# Mutating a nanobody against a polymer-forming cytoskeletal protein

The target is a polymer-forming cytoskeletal protein from a Dehalococcoidales bacterium.

Target sequence: MVQKEGLNLNLVVDENYPGLLKKGAEYRLDDDLKSDFNIEIKLDKRLVVWGYIDAKRNIKSNQSLKAEGQIKAGYSIDIADGDIESYETINAGMDIIASGSVKASYCIEASGSIKAGKMIKSGWDLKSGIDIESGLSIESGEGIKAGGSIKATHDIRSDKRIEAGGDIESGWGIRAVLYISCDGTLSAPYGVFAGVCTWKEIPTDDNIVETRDRKVICRKLICGEVLYGILEEKES

Starting nanobody, numbered sequentially along the chain: QVQLQESGGGLVQPGGSLRLSCAASGDTFDIYSMGWYRQSPGKQRELVATIFYDGVTFHVYSVKGRFTISRENAKNAWYLQMNSLKPEDTGVYYCHALIGRKGGSWGQGTQVTVSS

Co-folded model of the target and the binder:
Amino acid sequence: MVQKEGLNLNLVVDENYPGLLKKGAEYRLDDDLKSDFNIEIKLDKRLVVWGYIDAKRNIKSNQSLKAEGQIKAGYSIDIADGDIESYETINAGMDIIASGSVKASYCIEASGSIKAGKMIKSGWDLKSGIDIESGLSIESGEGIKAGGSIKATHDIRSDKRIEAGGDIESGWGIRAVLYISCDGTLSAPYGVFAGVCTWKEIPTDDNIVETRDRKVICRKLICGEVLYGILEEKES
Amino acid sequence: QVQLQESGGGLVQPGGSLRLSCAASGDTFDIYSMGWYRQSPGKQRELVATIFYDGVTFHVYSVKGRFTISRENAKNAWYLQMNSLKPEDTGVYYCHALIGRKGGSWGQGTQVTVSS
């Protein structure tokens, strides 16, 4: 079927959406949300989807959005006033932007930037093609990688590696189990820790082998000290 | 300012245990991390273990599984439980509170001697 230009084929979720349940402080949907175009969520409370959310274009919500399945946009994900959370992955072909937190039990990935007014937390890899920016902390249970810069007002913490093509800037500290590497400047007034095992028990042999790598590679450390790890400034 | 007082050091036989304590007084609200460091004769002071404000702990590889850092908030106290002690663990142990950009406060140290 040929779609005509100018038709609005967006999936709009407002308070009258079929199957939407009103449950006190939130709306709930026992179904998937899928669109070949945009998905626009226009609710006065948080939406909890007991399924996945998949838009070929943008996902836009004025309030918090949570899904038990993946949240995937072909373009951007934009949460105007609230959080976005998935029990699986959050994936965007462009940007992921929320005024609150961005959280996933597995990966968070954007080809553009990932920007949160509060926390960014992934259970697995956290990846962006450009910047990763948080108004609080950035945490990953695996690697953190940005094509551009990584910035947080609080901690930046990875249970593996932290890599940036630009600067890495924390308002507090930077901690990685393996190594920290960037092409730009590094700033962490409360200190930089590379090779810092975060478990009381060793969950895998990878932690033992990789904790000895401990490198902190940057062009220049401009604020703070490497309190554990081996500093290698590229222009020294 | 934060003032730190270590205790619990002493002489112990190989395989034995000790529990070091670090009591903090003053403005302890802003402590980012509390670390235990040790200095063996003729060597530089080295990190042994640290506990961060968020409860995450770290132990260097040489003491992992033998030493445990912990915190008791009600007493503004930090501990280093040291098990399976070895002669190479001998040294002066310091606690260190990291408070913001200018580093932090050191305790006076407590001697741990592991010998038969």

All structures and outcomes here are computed predictions, not measurements, and real binding may differ.

## 1. F58A

F58, in the nanobody's CDR2, rests against target V196, C197 and Y228. Trimming it to alanine gives a better predicted binder, which becomes the template for further mutations.

A58 touches only V196, but neighboring binder H59 gains a backbone-to-backbone hydrogen bond with target C197. Removing the ring probably lets the two main chains meet.

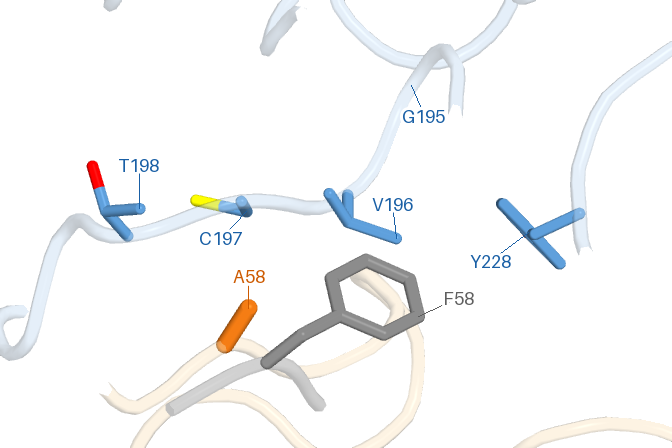
F58A near target V196, C197 and Y228, with the old side chain gray, the new one orange and target residues blue. Each close-up shows one of several predicted models, with close polar atoms joined by dashes; only those that persist from model to model count as bonds in the text.

## 2. Y53H

Y53 in CDR2 hydrogen-bonds to target D155 and lies against W172. The histidine mutant is a better predicted binder and takes over as the template.

H53 keeps both interactions, and binder D54 gains a salt bridge with target R157. In this template, the smaller polar ring may help its neighbor settle into place.

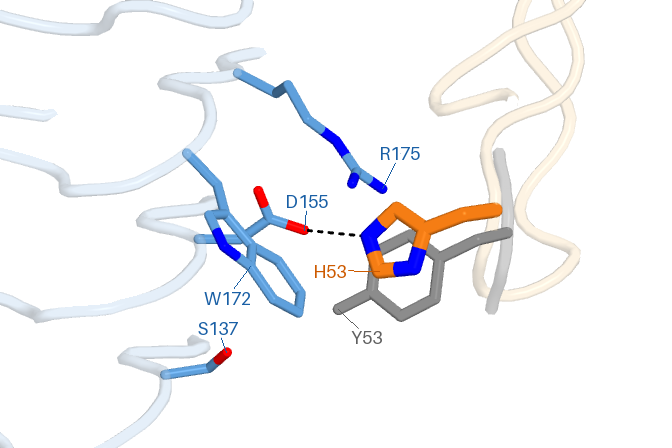
Y53H beside target D155 and W172.

## 3. Y32F

In CDR1, Y32 hydrogen-bonds to target D155 and also touches W172 and Y190. With phenylalanine here, the nanobody is a poorer predicted binder, so Y32 stays.

F32 retains the aromatic contacts but loses D155, while contact with target Y190 passes from binder R101 to L98. The likely cost is the hydroxyl that donated a hydrogen bond to the carboxylate.

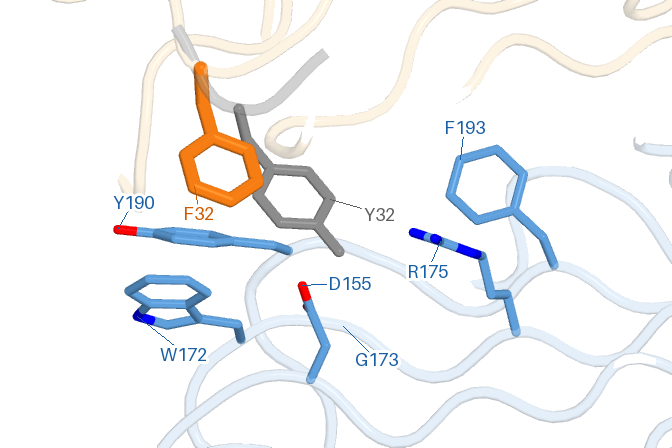
Y32F among target D155, W172 and Y190.

## 4. F52E

The ring of F52, in CDR2, sits against target R175 and F193. Glutamate makes a far poorer predicted binder and is dropped.

The mutant cannot be placed reliably on the target. Although glutamate could in principle pair with arginine, this site probably needs a broad nonpolar face.

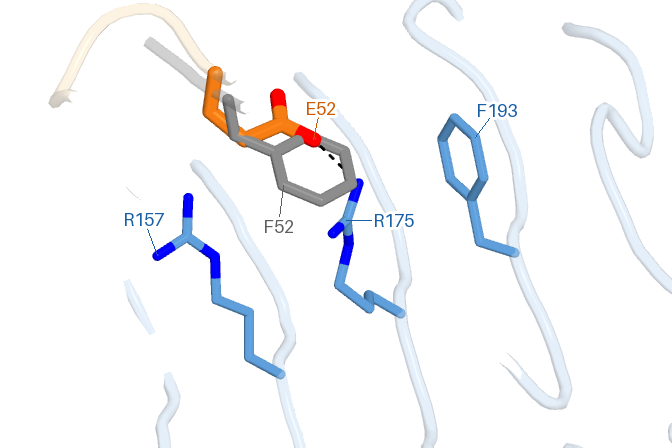
F52E with target R157, R175 and F193.

## 5. Y32L and R101Y

Binder Y32 bonds to target D155 and touches W172 and Y190, while R101 in CDR3 lies along target P189 and Y190. This mutant is a far poorer predicted binder, and the template stands.

L32 reaches only Y190, and Y101 finds no lasting partner. A few packing contacts appear elsewhere, but binder D54 loses its bridge to target R157. Losing the D155 bond plausibly hurts, as in mutant 3, though either mutation could explain the larger drop.

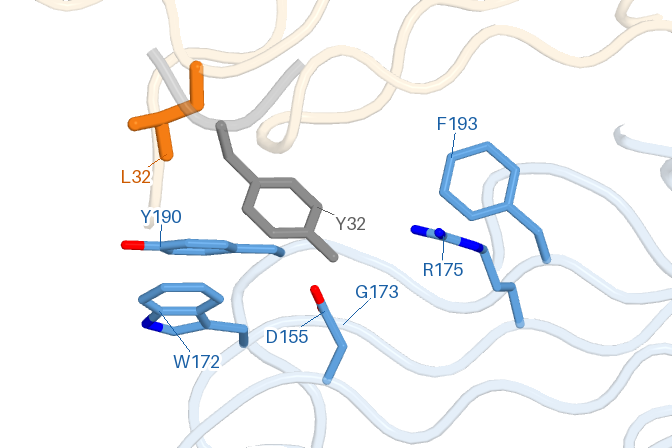
Y32L near target D155, W172 and Y190.

## 6. R101P

Binder R101, against target P189 and Y190, now becomes proline. The result is a comparable predicted binder, and the template is unchanged.

P101 keeps both contacts, suggesting that they need no positive charge. Binder L98 gains contact with target L227, perhaps offsetting the lost bridge between binder D54 and target R157.

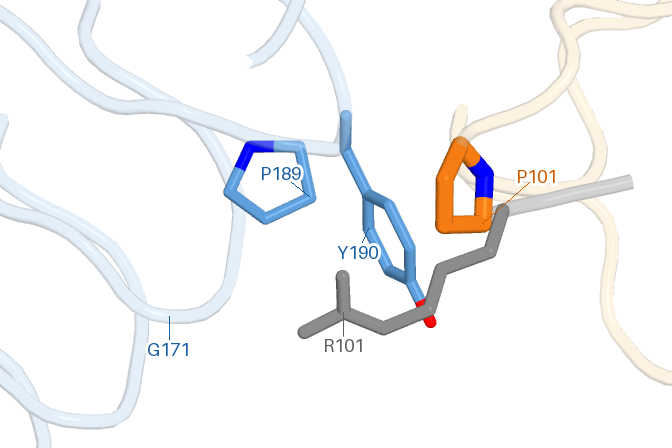
R101P beside target P189 and Y190.

## 7. L98K

L98 in CDR3 only grazes target Y190 and L227. Lysine yields a far poorer predicted binder and is not kept.

No dependable pose emerges, so there are no new contacts to inspect. A charge may be costly among these largely nonpolar neighbors, however light the original contact.

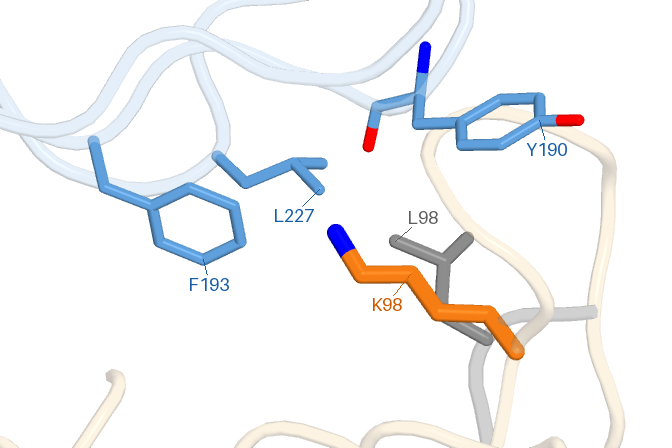
L98K laid onto the template's pose, near target Y190, F193 and L227.

## 8. H53Y and G103R

Binder H53 bonds to target D155 and touches W172, whereas G103 in CDR3 has no consistent partner. Together the mutations make a poorer predicted binder, and the pair is discarded.

Y53 keeps histidine's contacts and R103 gains none, but binder D54 loses its bridge to target R157. This mirrors mutant 2 and points toward tyrosine, although R103 could contribute.

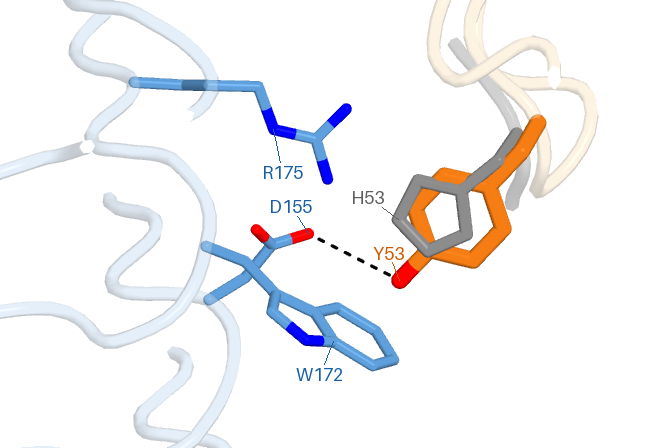
H53Y with target D155, W172 and R175.

## 9. H53F

Phenylalanine replaces binder H53, the partner of target D155 and W172. This is a far poorer predicted binder, so histidine remains.

F53 still meets W172 but cannot hydrogen-bond to D155. Binder D54 also loses target R157, and binder R101 loses target Y190. As at position 32, a ring without a hydrogen-bond donor seems insufficient.

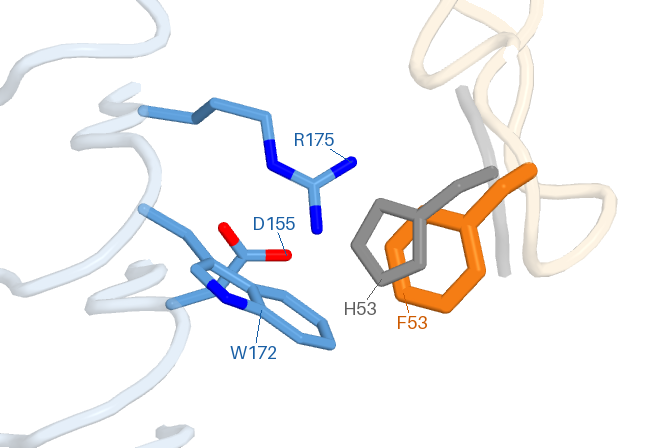
H53F with target D155, W172 and R175.

## 10. T57N and R101P

T57 in CDR2 brushes target C197 and T198, and binder R101 contacts target P189 and Y190. The combination is a better predicted binder, and both mutations enter the template.

N57 makes the same faint contacts, while P101 rests on Y190. Since R101P alone changed little, T57N or the pairing probably supplies the gain, but the contacts do not explain it.

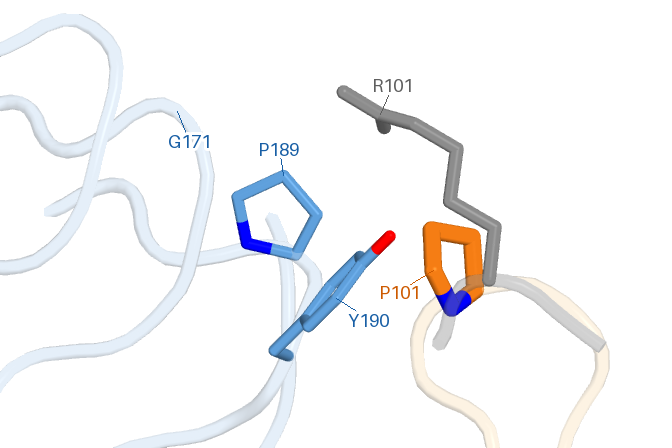
R101P near target G171, P189 and Y190.

## 11. G100A

G100 in CDR3 lightly touches target P189 and Y190. Adding a methyl group produces a far poorer predicted binder, so glycine stays.

A100 now presses against Y190, and binder P101 loses its own contact there. The methyl may displace the loop, or the loop may need backbone angles that favor glycine.

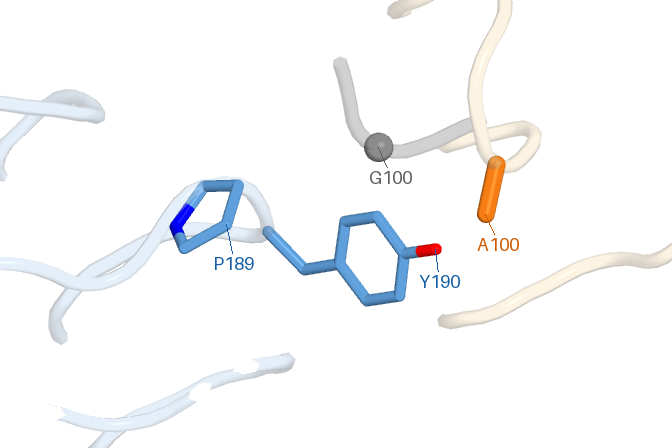
G100A beside target P189 and Y190.

## 12. F52V

Binder F52, lying against target R175 and F193, becomes valine. The mutant is a far poorer predicted binder and is set aside.

As with glutamate, its position on the target is uncertain. Being hydrophobic is apparently not enough, perhaps because a short, branched side chain cannot span both partners.

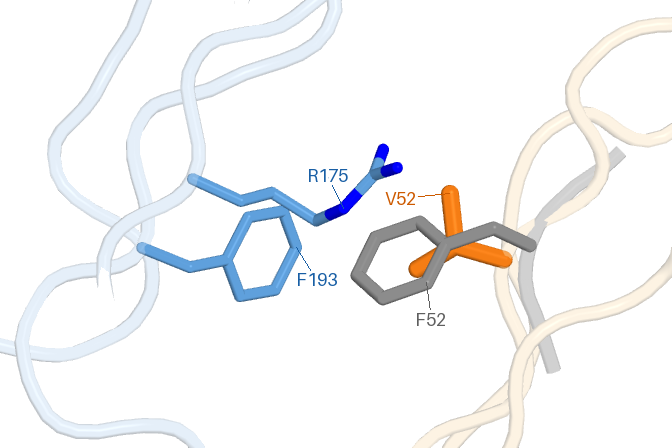
F52V with target R175 and F193.

## 13. H53Y and G100A

Binder H53 engages target D155 and W172, while binder G100 skims target P189 and Y190. Changing both gives a far poorer predicted binder, leaving the template as it is.

The pose shifts, although Y53 keeps both partners. A100 again takes over the Y190 contact from binder P101. Given mutant 11, alanine alone could account for the decline.

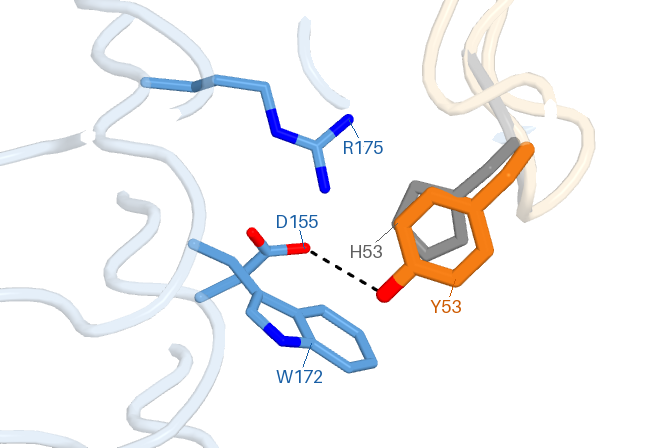
H53Y near target D155 and W172, with the template laid onto the mutant's pose.

## 14. Y32F

In the current template, Y32 hydrogen-bonds to target D155 and touches Y190. Removing its hydroxyl leaves a far poorer predicted binder, and tyrosine is retained.

F32 contacts target W172 and Y190, and binder L98 also gains Y190. In both templates tested, nonpolar contact seems unable to replace the bond to D155.

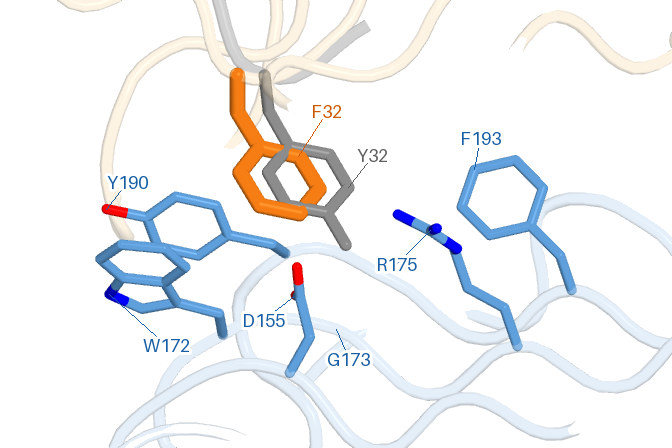
Y32F among target D155, W172 and Y190.

## 15. G103R

Binder G103 makes no stable contact with the target. With arginine, the nanobody is about as good a predicted binder, and the template keeps glycine.

R103 also finds no partner, which probably explains the tolerance. Small changes elsewhere, including a hydrogen bond from binder H59 to the backbone of target C197, bring no net benefit.

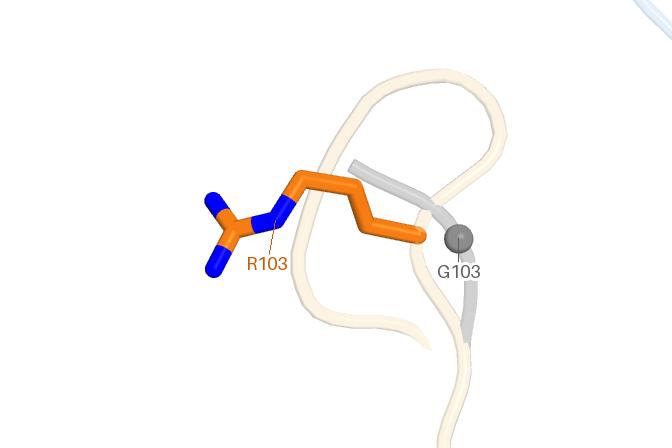
G103R, with no target residue close enough to draw.

## 16. S33A and H53Y

S33 in CDR1 has no persistent target contact, while binder H53 bonds to target D155 and touches W172. This mutant is a better predicted binder and becomes the template.

Y53 keeps both interactions and also nestles against D155, while A33 gains no steady contact. Histidine was preferred earlier, so A33, or the inherited N57 and P101, may alter how tyrosine fits. S33A is never tested alone, so neither mutation can take the credit.

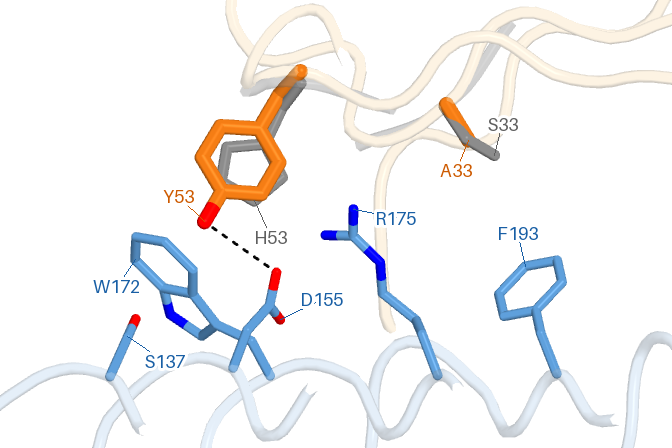
S33A and H53Y near target D155, W172, R175 and F193.

## What this target wants from a binder

Mutant 16 is the best design overall and a far better predicted binder than the start, with a confidently modelled interface. It carries S33A, T57N, F58A and R101P, with the original tyrosine restored at 53.

Final sequence: QVQLQESGGGLVQPGGSLRLSCAASGDTFDIYAMGWYRQSPGKQRELVATIFYDGVNAHVYSVKGRFTISRENAKNAWYLQMNSLKPEDTGVYYCHALIGPKGGSWGQGTQVTVSS

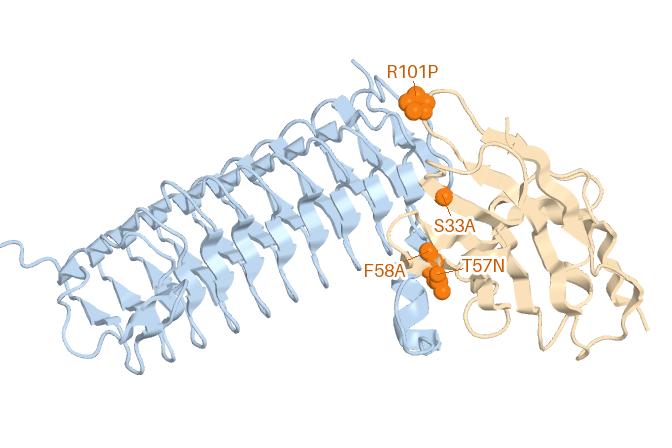
The final complex, with the target pale blue, the binder pale orange and side chains that differ from the start as orange spheres.

The predictions favor an interface built on three binder rings. Y32 and either tyrosine or histidine at 53 hydrogen-bond to target D155 while resting on target Y190 and W172, respectively. F52 supplies a flat nonpolar face for target R175 and F193. Beside them, binder D54 forms salt bridges with target R157 and R175, although it also lies near the acidic E139 and D155 and is never mutated.

A small side chain is favored at binder position 58, where it appears to let H59 pair with the target backbone. In CDR3, the predictions prefer leucine at 98 and glycine at 100, accept arginine or proline at 101, and tolerate arginine at 103. A33 and N57 are supported only in combination with other mutations.

The changes expected to weaken binding are removing the hydrogen-bonding groups at binder positions 32 and 53, replacing the ring at 52 with a small or acidic side chain, putting a positive charge at 98, and adding even a methyl group at 100.